# Substitutions in a minibinder against prephenate dehydratase

The target was prephenate dehydratase from Pseudomonadota.

Target sequence: MVLAKRNNSDEIKTVATHPAPQSLVAHQYDKIFANSNADAAVLCKAERADACITTLVAAKRYELNIVKKFGQVPMAFLLHSLKSAHHEAI

Starting minibinder sequence: VPPREIIIAIAPDGGADAEEWTVTYIDSDGRSLVVRMPRRDAERVYREALRGSRDYDVEAPVVVDIDVFEEALLNAPDQAAAIRRLAA

Every structure and every effect on binding described here was predicted by computation, not measured.

## 1. V62I

In the starting design, which was the first reference, binder V62 in strand 5 formed a main-chain hydrogen bond with target F77 and packed against it. Replacing it with isoleucine was predicted to be neutral, and the reference was kept.

I62 made the same contacts, so its extra methyl group apparently added little. Elsewhere, binder D67 gained a hydrogen bond to the backbone of target M1, while binder P12 lost touch with target P74.

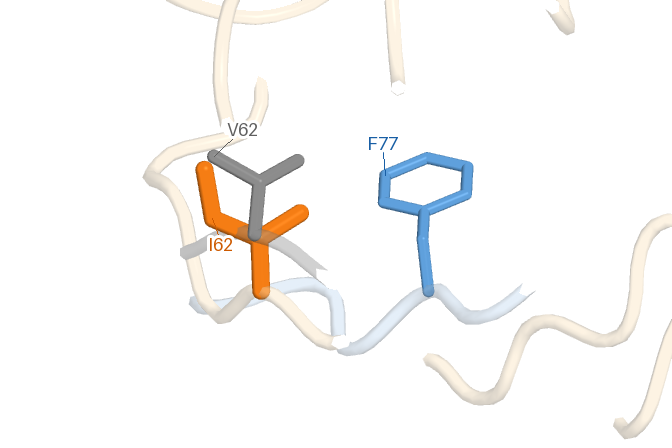
V62I beside target F77, with the old side chain in gray, the new one in orange and the target in blue. Throughout, dashed lines are the polar contacts of just the one model drawn; a bond that most other predictions lack is treated as absent in the text.

## 2. S28D

Binder S28 lay in a loop with no lasting contact with the target. The aspartate mutant left predicted binding essentially unchanged and was not adopted. D28 did not engage the target either, and its charge was probably too distant to matter.

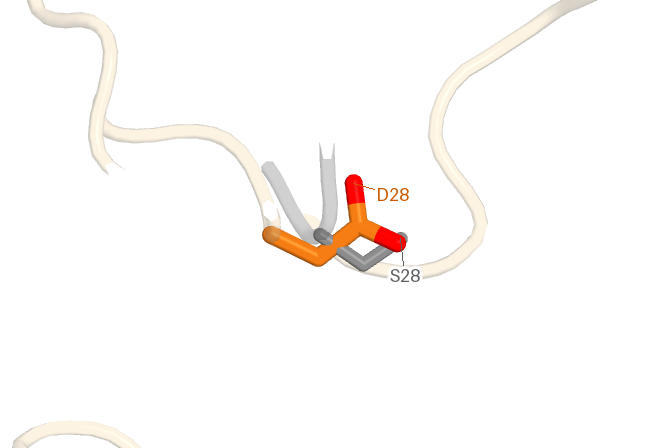
S28D, with no target residue near enough to be drawn.

## 3. I6F

Binder I6, in strand 1, was hydrogen-bonded to target H80, backbone to backbone. With phenylalanine here, the mutant scored below the reference and was set aside.

The complex could not be modelled reliably, so the new contacts were unknown. A bulky ring in place of a β-branched side chain may have disturbed the pairing of the strands.

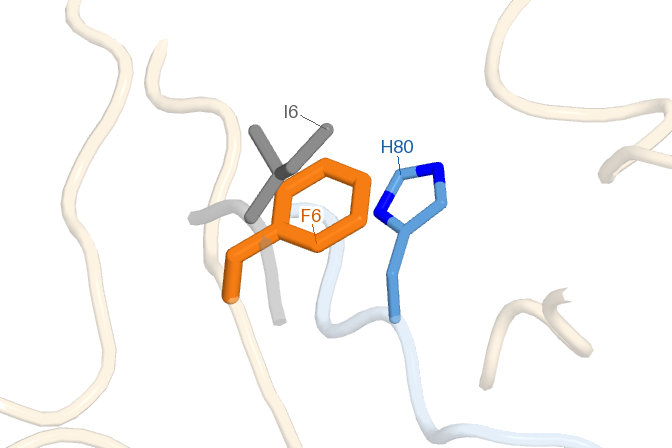
I6F beside target H80.

## 4. R84Q

Binder R84, in helix 3, rested against target L79. Substitution by glutamine was predicted to be deleterious, and arginine stayed.

No dependable placement on the target emerged. Arginine can cover a leucine with the aliphatic part of its side chain, which the shorter glutamine may have done less well.

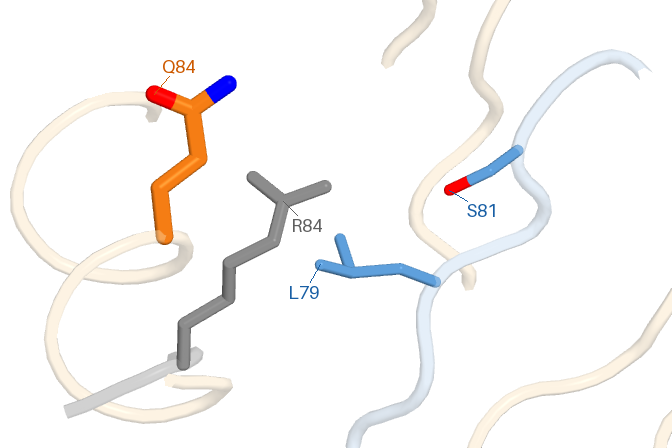
R84Q, overlaid on the earlier design's pose, with target L79 and S81.

## 5. I66A

In helix 2, binder I66 touched target M1 and M75 and shared a backbone hydrogen bond with target V73. Truncation to alanine was predicted to be tolerated, without displacing the reference.

A66 preserved these contacts, and binder E70 gained a hydrogen bond to target N37. The full bulk of isoleucine seemed dispensable in this design.

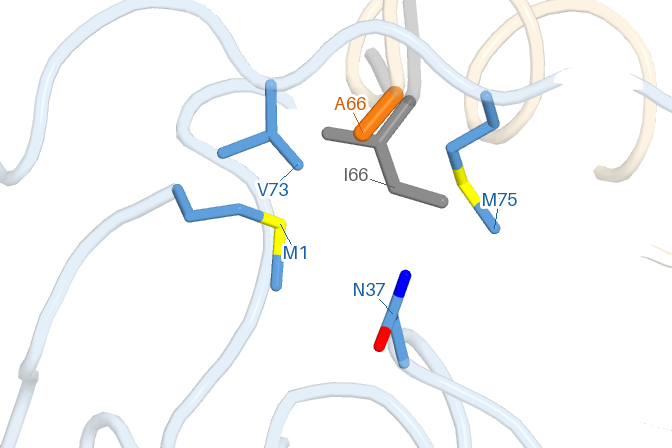
I66A with target M1, N37, V73 and M75.

## 6. L74F

Binder L74, also in helix 2, had no consistent partner on the target. When it became phenylalanine, predicted binding was greatly improved, and this mutant became the reference.

F74 lay against A38, V57, A58, R61 and Y62 on the target's helices. The larger, flat ring probably reached a patch that leucine could not, covering small nonpolar side chains and the hydrocarbon surfaces of arginine and tyrosine. The interface also grew elsewhere: binder V34 met target A20, and binder R36 and D65 formed hydrogen bonds to the backbones of target P19 and V73, respectively.

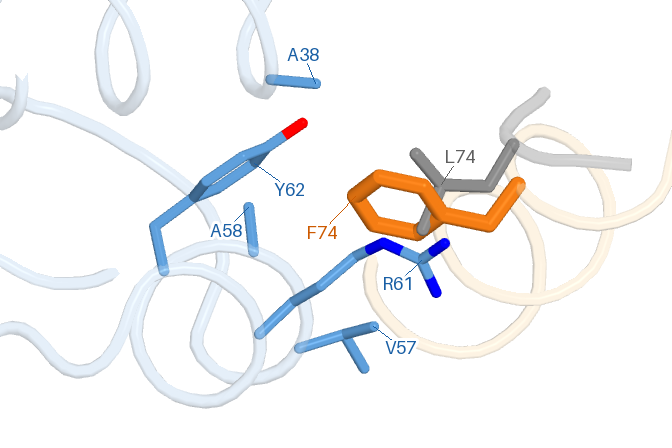
L74F with target A38, V57, A58, R61 and Y62.

## 7. R84A

Binder R84, still lying against target L79, was shortened to alanine. The mutant scored far below the reference and was discarded.

A84 no longer held contact with the target. Along strand 1, binder I7, I8 and I10 lost their packing against target L79, L78 and A76, respectively, and new contacts such as binder E5 with target L79 did not compensate. Together with R84Q, this suggested that a long side chain here helped to seat the target strand.

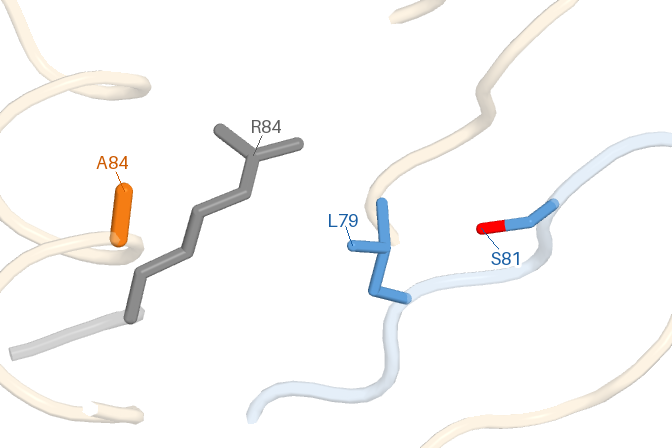
R84A with target L79 and S81.

## 8. D13Y

In the reference, binder loop residue D13 formed a hydrogen bond with target S23. Tyrosine at this position was predicted to be advantageous and joined F74 in a new reference.

Y13 gave up that bond and packed against target A20, P21 and V73. These nonpolar residues probably suited an aromatic ring better than a carboxylate. The gain came even though binder P12 lost contact with target V73 and binder R36 lost its bond to target P19.

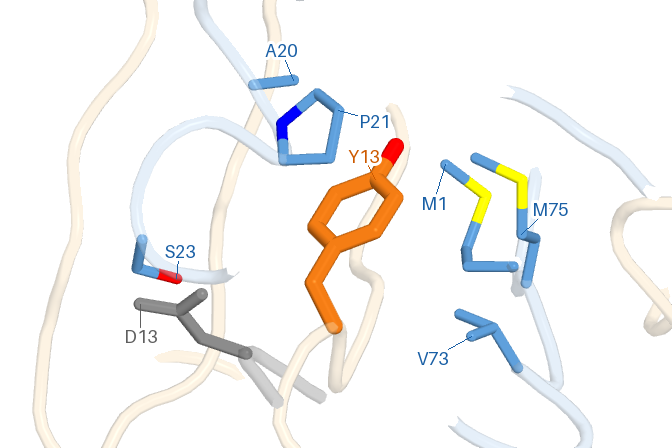
D13Y with target residues including A20, P21, S23 and V73.

## 9. V62I

Binder V62, still paired with and packed against target F77, was again changed to isoleucine, now alongside F74 and Y13. The substitution was predicted to be severely damaging, so valine was retained.

I62 kept the same contacts, while binder T22 parted from target A20 and binder E59 gained packing against target L79. These small changes did not explain so large a loss. The tolerance seen in the first mutant had not carried over to this background.

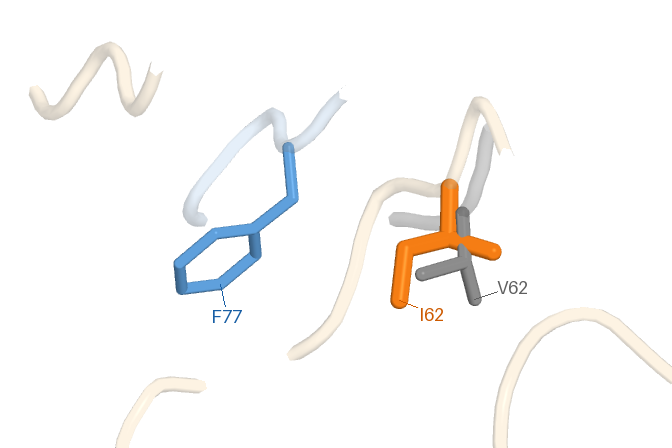
V62I beside target F77.

## 10. R4M and I7D

Binder R4, in a loop, shared a backbone hydrogen bond with target L82, and binder I7, in strand 1, touched target L79. Changing them together to methionine and aspartate sharply reduced predicted binding, and neither was kept.

M4 had no stable target contact, whereas D7 remained against L79. Binder P2 and I8 lost packing against target L82 and L78, respectively, and binder Y46 lost its hydrogen bond to the backbone of target F77. A charge beside leucine or a loosened end of the strand pairing could have been costly, but the two effects were not separated.

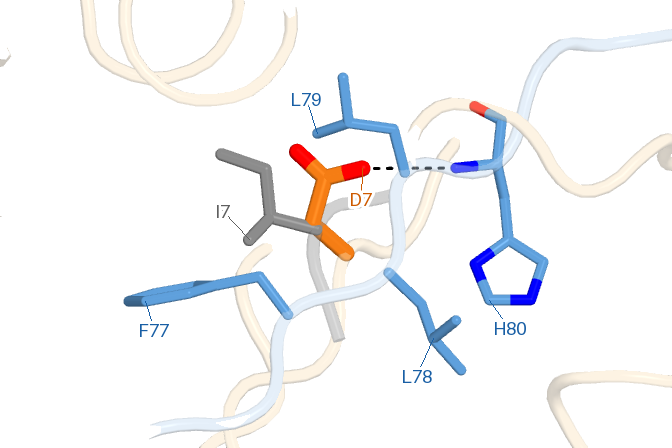
I7D with target F77, L78, L79 and H80.

## 11. D67Y

Binder D67, in helix 2, packed against target L56 and V57 and hydrogen-bonded to their backbone. Its replacement by tyrosine was predicted to be strongly deleterious, and the reference stood.

Y67 lay instead against target M1, P21 and L24, and binder Y13 lost target A20, P21 and V73, suggesting a rearranged complex. Target L56 and V57 lay at the start of a helix, where exposed backbone NH groups favor a small anionic acceptor. Tyrosine probably could not fill that role.

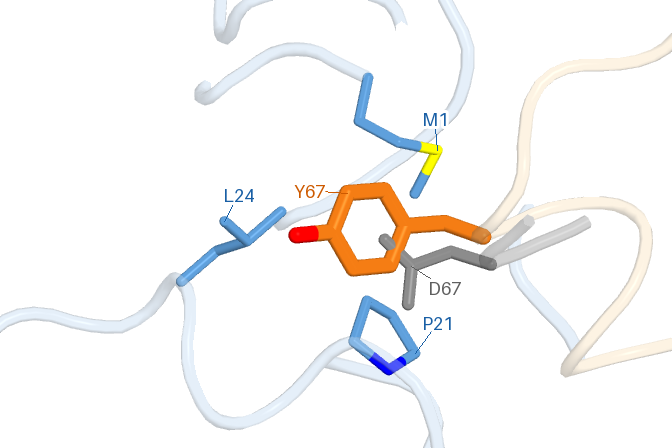
D67Y with target M1, P21 and L24, the old binder overlaid on the new pose.

## 12. L50R

Binder L50, in helix 1, leaned on target L78. The arginine mutant scored about level with the reference and was not taken further.

R50 still touched L78, and binder R36 gained contact with target S23. The methylene groups of arginine plausibly stood in for leucine while its charge remained exposed to solvent.

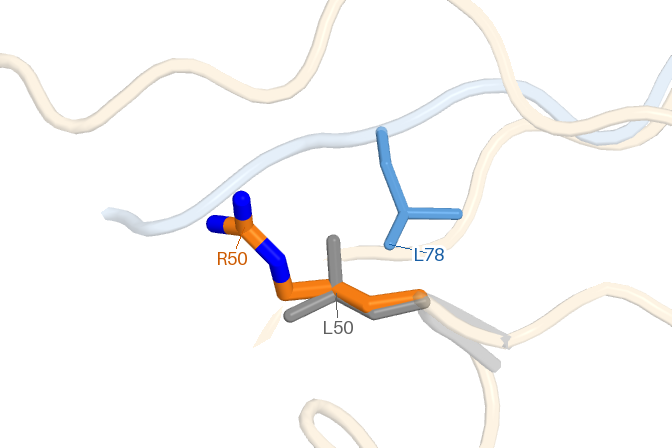
L50R beside target L78.

## 13. D67K

Binder D67, the hydrogen-bonding partner of the backbone at target L56 and V57, was next changed to lysine. Predicted binding was greatly reduced, and aspartate remained.

K67 found no lasting partner, and binder Y13 again lost target A20, P21 and V73. Lysine's ammonium group cannot accept hydrogen bonds and would be disfavored at the positive end of a helix. Both substitutions at this position thus pointed to a need for a short, negatively charged acceptor.

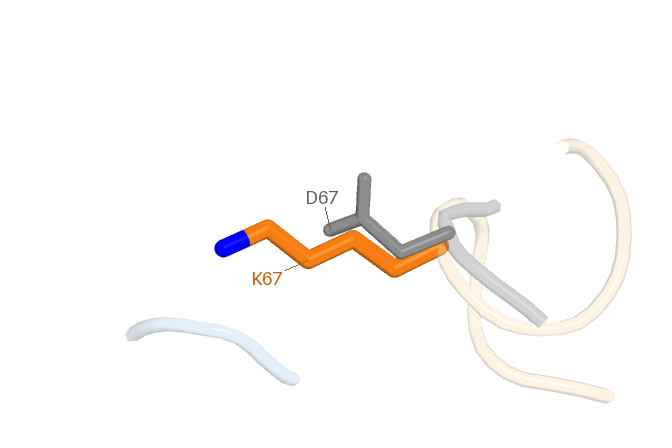
D67K, the old binder overlaid on the new pose, with no target residue near enough to be drawn.

## 14. V58P

Binder V58, in strand 4, only grazed target L79 and H80. Proline here was predicted to be highly damaging and was rejected.

The mutant's position on the target was too uncertain to assign contacts. Proline lacks an amide hydrogen and restricts the backbone, so it may have distorted the segment in which binder D57 and E59 paired with target S81 and L79.

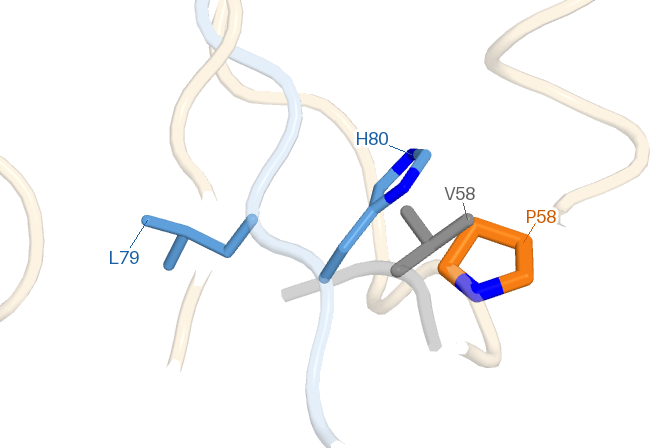
V58P with target L79 and H80.

## 15. P12S and D57R

Binder P12, a loop residue touching target P74, became serine. At the same time binder D57, which paired with the backbone of target S81 from strand 4 and lay against target K83, became arginine. The combination was predicted to be beneficial, and both substitutions entered the reference.

S12 only brushed target V73, and R57 kept the contacts of aspartate. Binder Y13, R36 and E59 gained packing against target L24, Q22 and L79, respectively, while binder I7, I8 and Y46 each lost some contact with the target strand. A more flexible loop may have let Y13 settle further, whereas arginine beside a lysine offered no obvious advantage. Neither substitution could be credited alone.

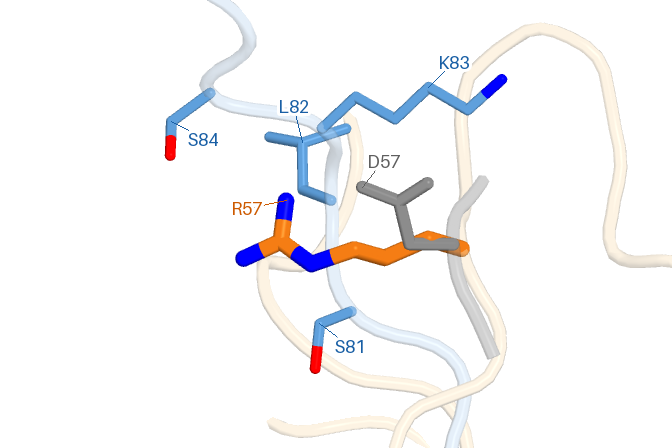
D57R with target S81, L82, K83 and S84.

## 16. I6V

Binder I6, still paired with target H80 in the main chain, was trimmed to valine. Predicted binding was about the same, and the reference kept isoleucine.

V6 preserved the hydrogen bond. Set beside I6F, this suggested that a compact, β-branched residue that favors a strand was sufficient here.

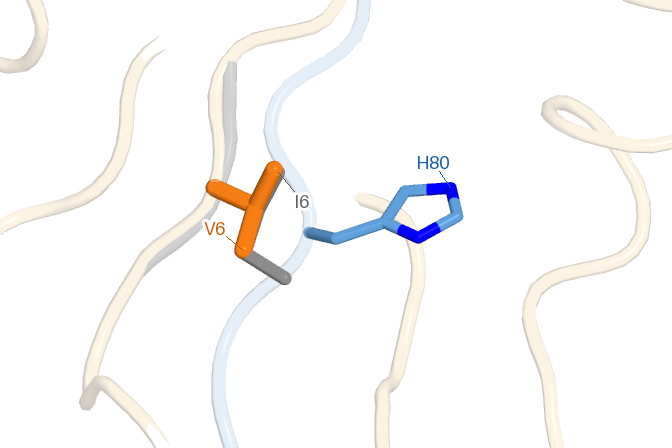
I6V beside target H80.

## 17. Y13L

Binder Y13 by now reached from its loop to target M1, A20, P21, L24 and V73. The leucine mutant scored far below the reference, and tyrosine was retained.

L13 still touched target P21, L24 and V73 but not M1 or A20. Hydrophobicity alone appeared insufficient, and the length and broad face of tyrosine were probably needed to span the patch.

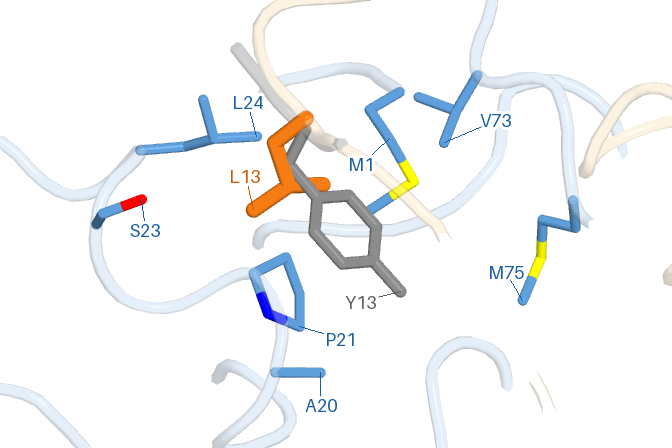
Y13L with target residues including M1, A20, P21, L24 and V73.

## The final design and what the target favored

The best design was mutant 15, which carried P12S, D13Y, D57R and L74F. Its predicted binding was greatly improved over the start, and its interface was modelled with confidence.

Final sequence: VPPREIIIAIASYGGADAEEWTVTYIDSDGRSLVVRMPRRDAERVYREALRGSRDYRVEAPVVVDIDVFEEALFNAPDQAAAIRRLAA

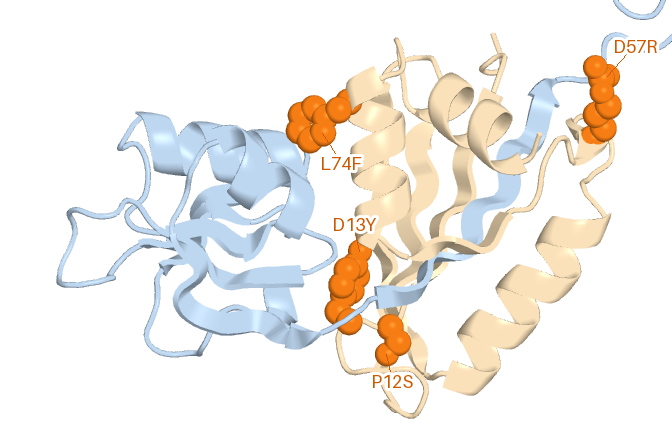
The final complex, with the target in pale blue, the binder in pale orange and the side chains that differ from the start as orange spheres.

The predictions favored a binder that held the target segment from V73 to K83 through backbone hydrogen bonds, using binder positions 4, 6, 8 and 10 along one stretch and 55, 57, 59, 62, 64 and 66 along another. In this framework they favored isoleucine or valine at binder position 6, valine at 62 against target F77, and the long arginine at 84 over target L79. Binder positions 28, 50 and 66 tolerated the substitutions tried, and S12 and R57 were supported only as a pair.

Beyond the strands, predicted binding benefited from aromatic rings on two largely nonpolar patches: binder F74 against target A38, V57, A58, R61 and Y62, and binder Y13 against target M1, A20, P21, L24 and V73. Aspartate was preferred at binder position 67, facing the backbone of target L56 and V57. In the binder, the predictions argued against tyrosine or lysine at 67, leucine at 13, phenylalanine at 6, proline at 58, glutamine or alanine at 84, R4M combined with I7D, and isoleucine at 62 once both rings were present.